A binder to this site on the bacterial UPF0250 protein PN36_04485 faced a mixed surface, with aromatic and aliphatic side chains lying among acidic and basic ones. Covering nonpolar groups releases water and usually pays, whereas covering a charge costs energy unless it finds a partner. All structures and binding outcomes described here were computed rather than measured.

Target sequence: MNDEDIDLFDFPCEFSLKVMGKSADDFEVLIVKIVRRHCQDLGAVTTRSSKGGKYMSVTVAITAQSRIQLDALYTELSGHERVVMVL

Starting binder, a nanobody: EVQLQASGGGFVQPGGSLRLSCAASGAISGFRLGGWFRQAPGKEREFVSAILLFEDSIHYYADSVKGRFTISRDNSKNTVYLQMNSLRAEDTATYYCAWMTPDDSDDDYAYWGQGTQVTVSS

Predicted structure:
């Protein structure tokens, strides 16, 4: 398999994830806190509002160390009541 | 560039089932989520369901379809499926598949396929 397969990652790798939820002043802090439980080194954190302002997204750059780490992070984020979607 | 082909729409009686397919080809690297949106005439496009493309266990459903629709994927074919059971008249819409990326293109993080019509009528 090659590096262009969706399911294959070559760890450690640079990885960005986007977390979407309802707009709130503390949403970025909440998401960063969750990501820090799984990743010690965070890169860029970018926050954007949707058209209309009802939803927002937080994009966090990380260095992913393993598939187990990624799966655990996505499971916690996607299961959180304040999170609509993570990608 | 990525190319999305949606199929599986049709006419069905209430209570019936349909299976939609969305096959991706071309530049698929970097996409994280594959899913479905729908739009009925005179209404806004609404989210239906989505699945992570690198993990089978994480998926999302709109409340209106939970328990009736099941999303799945086959990455050997780069295809996302939507099994629609117990269909109702309110499910009538054009269904659009979308593949989505966390990329920093602010206004356009989704790539859309052409729609496939689903009509549920007695």
């Amino acid at each position: 398999m090659n590096d262009e397969d969706i399911d294959l990652f070559d760890f450690p790798c640079e990885f960005s994830l986007k977390v979407m939820g309802k707009s709130a002043d503390d949403f970025e802090v909440l998401i960063v806190k969750i990501v820090r439980r799984h990743c010690q080194d965070l890169g860029a954190v970018t926050t954007r509002s949707s058209k209309g302002g009802k939803y927002m997204s937080v994009t966090v750059a990380i260095t992913a160390q393993s598939r187990i780490q990624l799966d655990a992070l996505y499971t916690e984020l996607s299961g959180h009541e304040r999170v609509v979607m993570v990608l | 560039e990525v190319q999305l082909q949606a199929s599986g729409g049709g006419f069905v009686q209430p209570g019936g089932s349909l299976r939609l397919s969305c096959a991706a080809s071309g530049a698929i690297s970097g996409f994280r989520l594959g899913g479905w949106f729908r739009q009925a005439p005179g209404k806004e496009r609404e989210f239906v369901s989505a699945i992570l493309l690198f993990e089978d266990s994480i998926h999302y459903y709109a409340d209106s379809v939970k328990g009736r629709f099941t999303i799945s994927r086959d990455n050997s074919k780069n295809t996302v499926y939507l099994q629609m059971n117990s269909l109702r008249a309110e499910d009538t819409a054009t269904y659009y598949c979308a593949w989505m990326t966390p990329d920093d293109s602010d206004d356009d993080y989704a790539y859309w396929g052409q729609g496939t019509q689903v009509t549920v009528s007695s």

Residues were numbered sequentially along each chain, without an antibody numbering scheme. Every change was made in the binder and compared with the baseline, the best design up to that point.

The first design was L33I+L52A. In the binder, L33 of CDR1 had rested on target M85 and L87, and L52 of CDR2 on target Y74. These changes yielded a binder predicted to be about equivalent to the baseline, and were not kept. I33 held only target L87, A52 had no steady partner, and the pose shifted. New framework contacts with target M20, K54 and Y55 may have offset the losses.

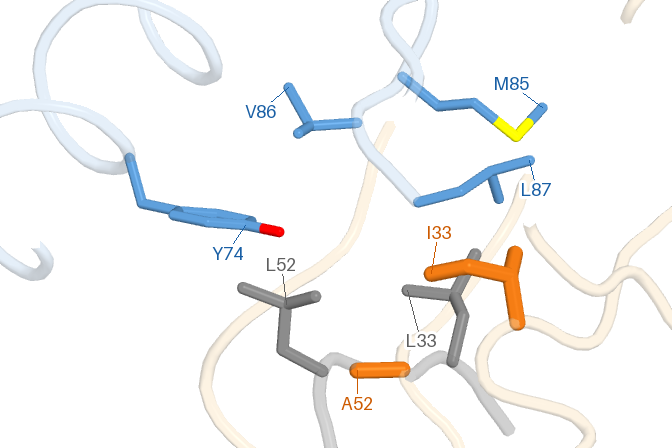
L33I+L52A near target Y74, M85, V86 and L87, with old side chains gray, new ones orange and target residues blue. These views use one predicted model apiece and draw its polar contacts as dashes; the text goes by what most predictions agree on, which may be fewer bonds.

In L53F+D106N, the binder's L53 (CDR2) had lain against target I6, while D106 (CDR3) had grazed target R48. The predicted interaction was essentially unaffected, and the baseline stood. F53 lost the contact with I6 and N106 remained marginal, suggesting that neither position carried much of the interface.

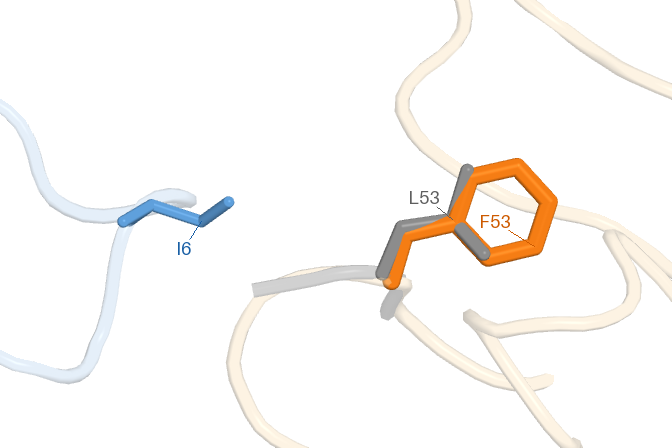
L53F beside target I6.

I28F+F54D altered a CDR1 residue at the edge of target E4 and I6, and a CDR2 ring nestled among target I6, F9, F15 and Y74. Compared with the baseline, it produced far looser predicted binding and was discarded. No reliable pose emerged. Placing a carboxylate in a hydrophobic cluster was the likely cost, although I28F was not tested separately.

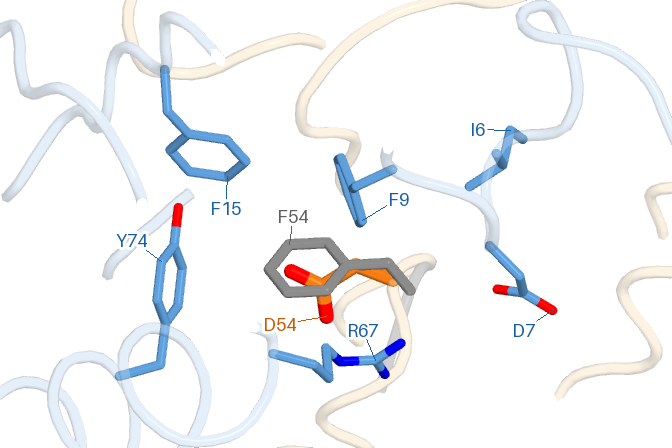
F54D laid onto the earlier pose, among target I6, F9, F15, R67 and Y74.

Next came E55F+P102V. The binder's E55 (CDR2) had formed a salt bridge with target R67 but sat near the like charge of D71, and P102 (CDR3) had covered target S16, L17, K18 and L87. The pair yielded a tighter predicted binder and became the baseline. F55 lay on target L70, D71 and Y74, while V102 kept the proline's partners. Trading repulsion for packing plausibly helped, but the credit could not be divided.

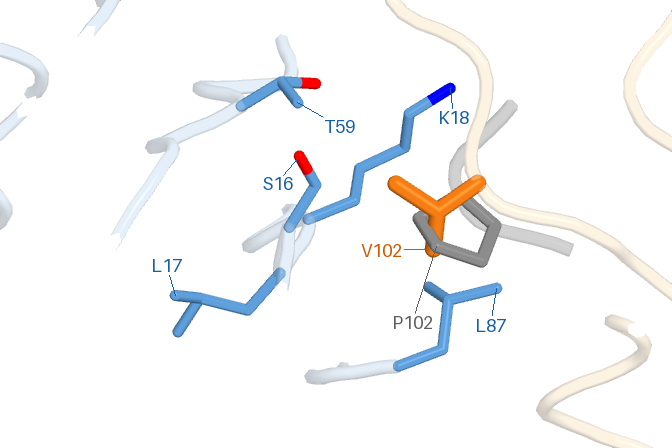
P102V against target S16, L17, K18 and L87.

R32Y+L52Y+F54I+D107H reached all three binding loops. Binder R32 had touched target F15 and L87 and hydrogen-bonded to the S16 backbone. Binder L52 had met target Y74 and L87, F54 the target's aromatic cluster (F9, F15 and Y74), and D107 the opposite charge of target R48. The predicted interaction suffered severely, and the design was dropped. With no trustworthy pose and so many contacts disturbed, no single change could be blamed.

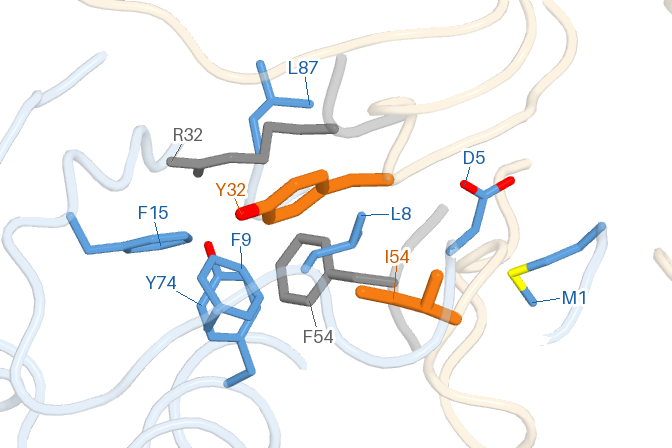
F54I and R32Y near target F9, F15, Y74 and L87.

R32F+D56S+V102M+D104Y also replaced R32, along with binder D56, which had hydrogen-bonded to target N2, V102 on the target's S16 to K18 strand, and D104 beside target T59. It produced much looser computed binding than the baseline, which stayed. The complex could not be modelled with confidence. Both designs with a ring at 32 had fared badly, hinting that the arginine's backbone hydrogen bond mattered, though other changes accompanied each.

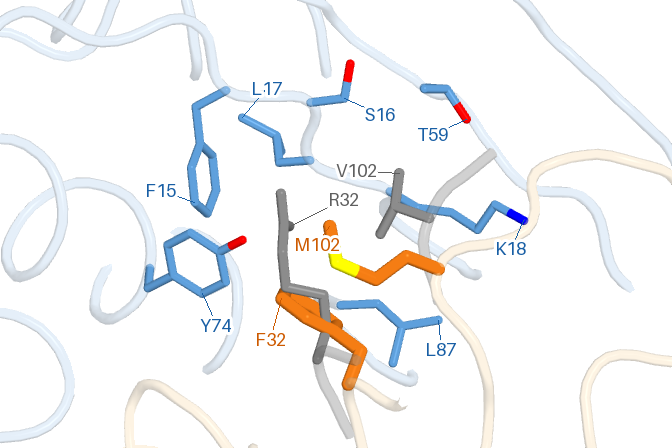
R32F and V102M near target F15, S16, K18 and L87.

V102W+Y109W placed two tryptophans in CDR3, where V102 had covered the same strand and target L87, and Y109 had brushed target K18. It yielded a looser predicted binder and was set aside. W109 reached target M20, but W102 touched only target S16 and T59. The indole was probably too large for the valine's place between K18 and L87.

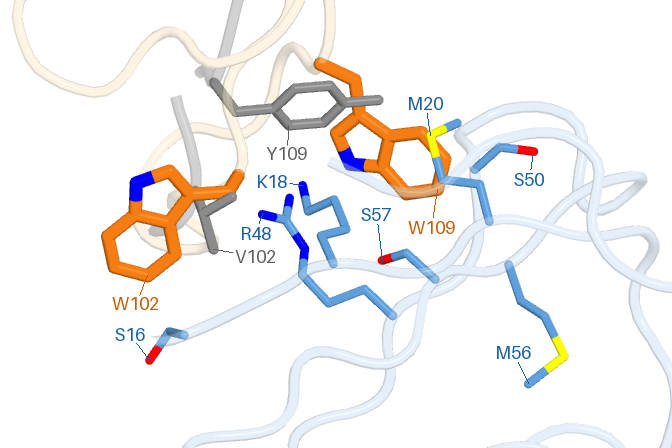
V102W+Y109W near target S16, K18 and M20.

In I58W+T101W, the binder's I58 (CDR2) had leaned on target Y74, and T101 (CDR3) had only skimmed target L87. The modelled interaction suffered heavily, so neither change was retained. No dependable pose was found, leaving crowding by the large rings as a possible but unconfirmed cause.

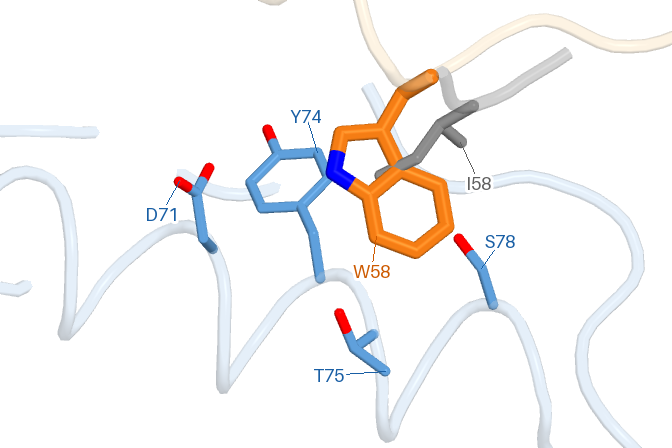
I58W near target D71, Y74, T75 and S78.

L52F+I58F changed two aliphatic binder residues that both touched target Y74, with L52 also reaching L87. Relative to the baseline, it produced far looser predicted binding and was rejected. F52 kept the leucine's partners and F58 added target D71 and T75, yet the pose moved and binder F55 lost Y74. The rings may have competed for space around that tyrosine, so added contacts did not mean a better fit.

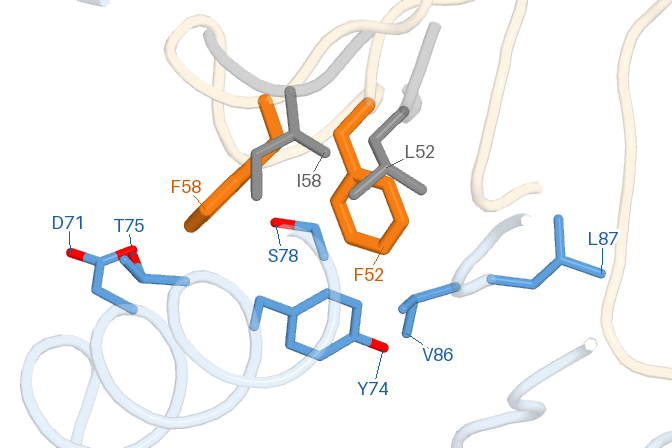
L52F+I58F around target D71, Y74, T75 and L87.

I28T+L52R replaced binder I28, by then without a steady partner, and L52, which still lay on target Y74 and L87. It yielded a far tighter predicted binder and became the baseline. R52 kept Y74 and formed a salt bridge with target D71, while T28 remained unengaged. In the shifted pose, binder R32 gained a hydrogen bond to the target L87 backbone, and F55 left D71 and Y74 and met target F9. Arginine was the likelier contributor, since its long chain could lie on a ring while its tip reached an acid.

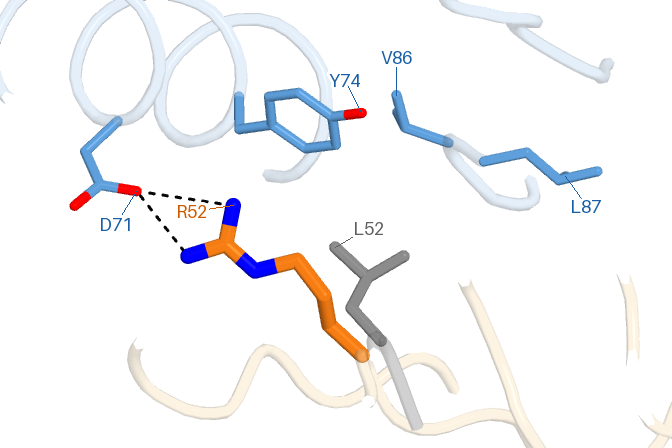
L52R near target D71, Y74 and L87.

F54W+F55Y+D56H+D104Q followed. Binder F54 had touched target F9 and Y74, F55 had touched target D5, F9, R67 and L70, D56 had paired with target R67, and D104 had lacked a steady partner. The predicted interaction benefited, and all four changes entered the baseline. W54 spanned target F9, F15 and Y74, Y55 lay on target R67 and hydrogen-bonded to D71, H56 met target N2, and Q104 stayed free. The framework gained contacts with target K54, Y55 and M85, although R52 lost its salt bridge. Fuller coverage of the aromatic cluster and a hydroxyl for D71 were plausible reasons, though neither was isolated.

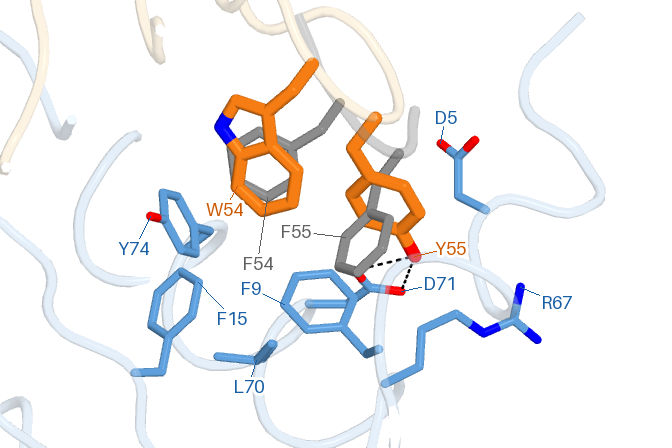
F54W and F55Y among target F9, F15, R67, D71 and Y74.

In T101I+Y109N, binder T101 had hardly met target L87, whereas Y109 had spread over target K18, M20 and L87. Against the baseline, the pair produced roughly equivalent predicted binding and was not adopted. I101 stayed peripheral, and N109 hydrogen-bonded to K18, which may have made up for the lost ring.

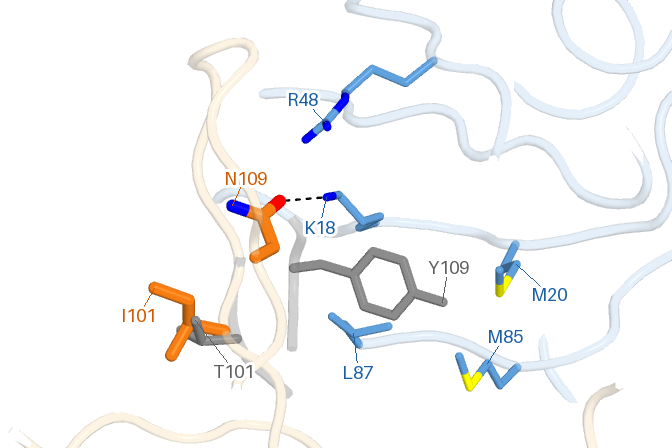
T101I+Y109N near target K18, M20 and L87.

Y55E+V102P restored two starting residues, where binder Y55 had engaged target R67 and D71, and V102 had covered target S16, K18 and L87. The reversion yielded a looser predicted binder and was not kept. E55 touched only target D3, P102 lacked S16, and binder W54 and I58 lost target F15 and Y74, respectively. An acid near D71 may have unsettled CDR2, though the proline could also have contributed.

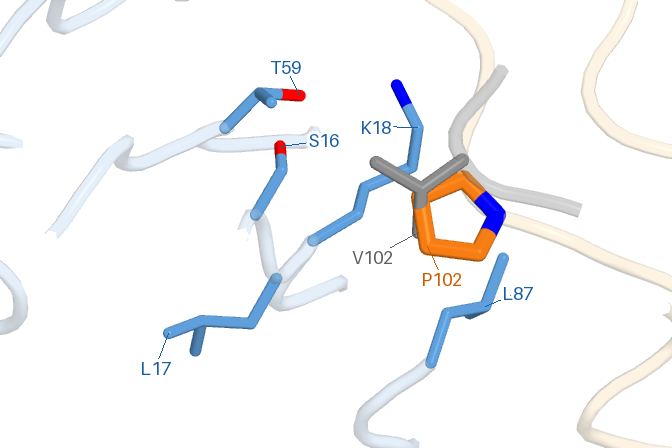
V102P beside target S16, K18 and L87.

W54R+T101I+V102I+Y109R replaced the binder's tryptophan in the aromatic cluster and three CDR3 residues near target L87, of which V102 and Y109 also touched target K18. The computed interaction suffered greatly, and the baseline remained. No credible pose was obtained. R54 put a charge among nonpolar rings and R109 put one near a lysine, either of which could have been costly.

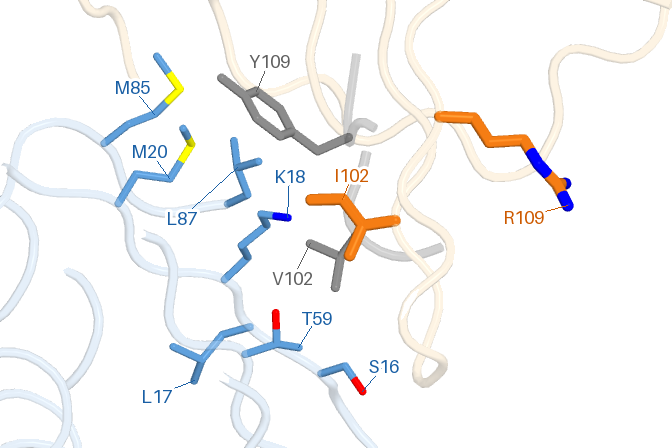
V102I and Y109R near target S16, K18, M20 and L87.

R52M+Y55F changed binder R52, now in only glancing contact with target Y74, and removed the Y55 hydroxyl that had bonded to target D71. It produced far looser predicted binding than the baseline and was discarded. M52 lay on Y74 and F55 on target L70, D71 and Y74, but the pose shifted and the framework lost contacts with target K54, Y55 and M85. Leaving D71 without a polar partner at either position was a likely cause.

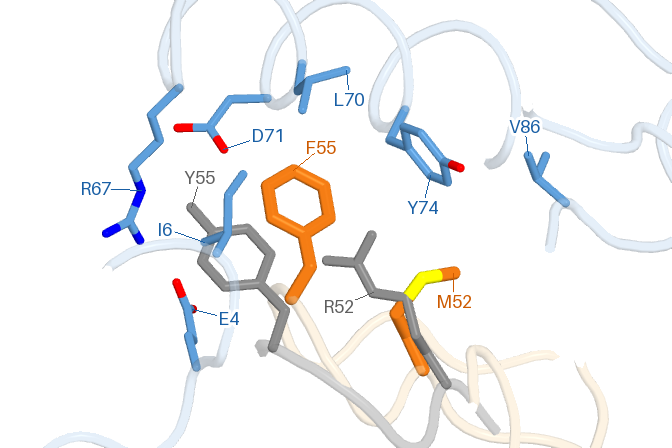
R52M+Y55F near target R67, L70, D71 and Y74.

R52L+W54F+Y55T+H56D remodelled CDR2, whose R52 had grazed target Y74, W54 had filled the aromatic cluster, Y55 had bonded to target D71, and H56 had touched target N2. It yielded a much looser predicted binder and was dropped. L52 regained target Y74 and L87 and F54 still spanned the cluster, but T55 scarcely reached D71 and D56 had no steady partner. The pose moved, and binder R32 lost its bond to the L87 backbone. Once more, nonpolar packing apparently failed to make up for the lost polar contacts.

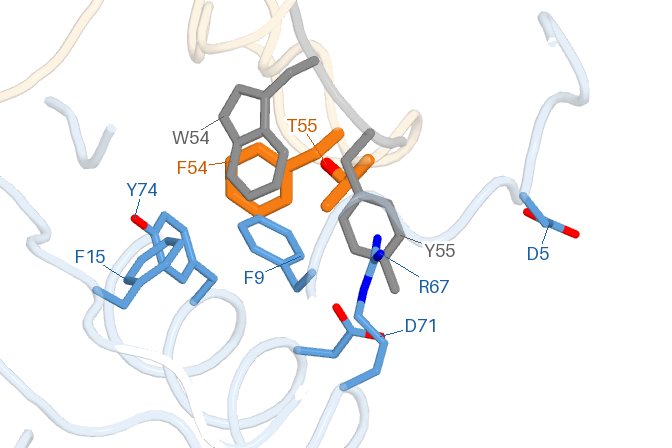
W54F and Y55T near target F9, F15, R67, D71 and Y74.

W54F+Y55P+T101D+Y109A altered the binder rings on the aromatic cluster (W54), on target R67 and D71 (Y55) and on target K18, M20 and L87 (Y109), together with the peripheral T101. The predicted interaction suffered sharply, and the baseline held. In a shifted pose, F54 kept only target F9, P55 and D101 barely met the target, and A109 had no steady partner. Shrinking side chains in both loops probably removed too much of the interface.

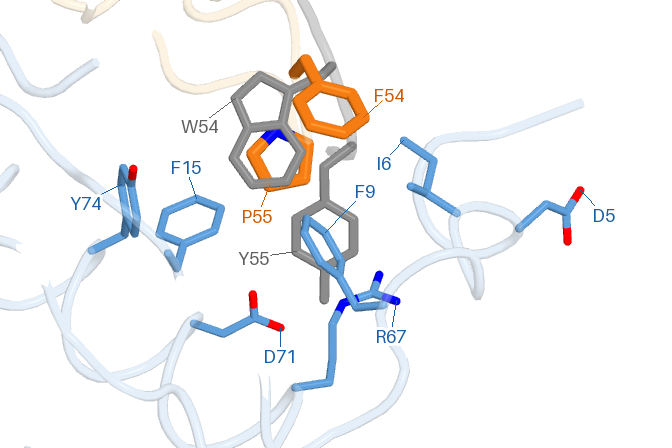
W54F and Y55P near target F9, F15, R67, D71 and Y74.

The best design overall was the baseline established by F54W+F55Y+D56H+D104Q. Relative to the start it carried I28T+L52R+F54W+E55Y+D56H+P102V+D104Q, had a confidently modelled interface, and was predicted to bind far more tightly.

Final sequence: EVQLQASGGGFVQPGGSLRLSCAASGATSGFRLGGWFRQAPGKEREFVSAIRLWYHSIHYYADSVKGRFTISRDNSKNTVYLQMNSLRAEDTATYYCAWMTVDQSDDDYAYWGQGTQVTVSS

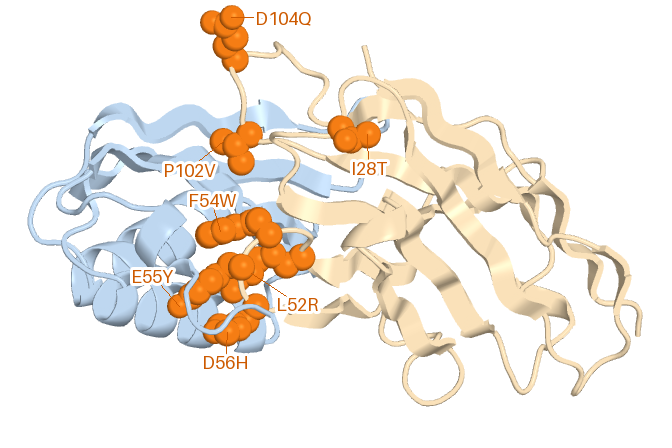
The final complex, with the target pale blue, the binder pale orange and side chains differing from the start as orange spheres.

The predictions favored an aromatic residue at binder position 54 to cover target F9, F15 and Y74, with tryptophan in the best design. They also favored a polar partner for target D71, supplied first by binder R52 and later by Y55. Arginine remained the preferred residue at 52, although its sparse final contacts did not explain why. Compact aliphatic side chains suited binder position 58 against target Y74, and position 102 against target S16, K18 and L87.

Around the target's C-terminal strand, the favored design kept binder R32 for backbone hydrogen bonds, and L33, F47, Y60 and M100 for packing, with the salt bridges of binder E46 and D107 to target K54 and R48 nearby. Most of these were never varied. Binder position 109 accepted either tyrosine or asparagine beside target K18.

Because every design combined changes, the warnings were provisional. The predictions disfavored a charge at binder position 54, an acid or a small side chain at 55, rings at 32, 52 or 58, side chains larger than valine at 102, and exchanging the polar groups near target D71 for purely nonpolar ones.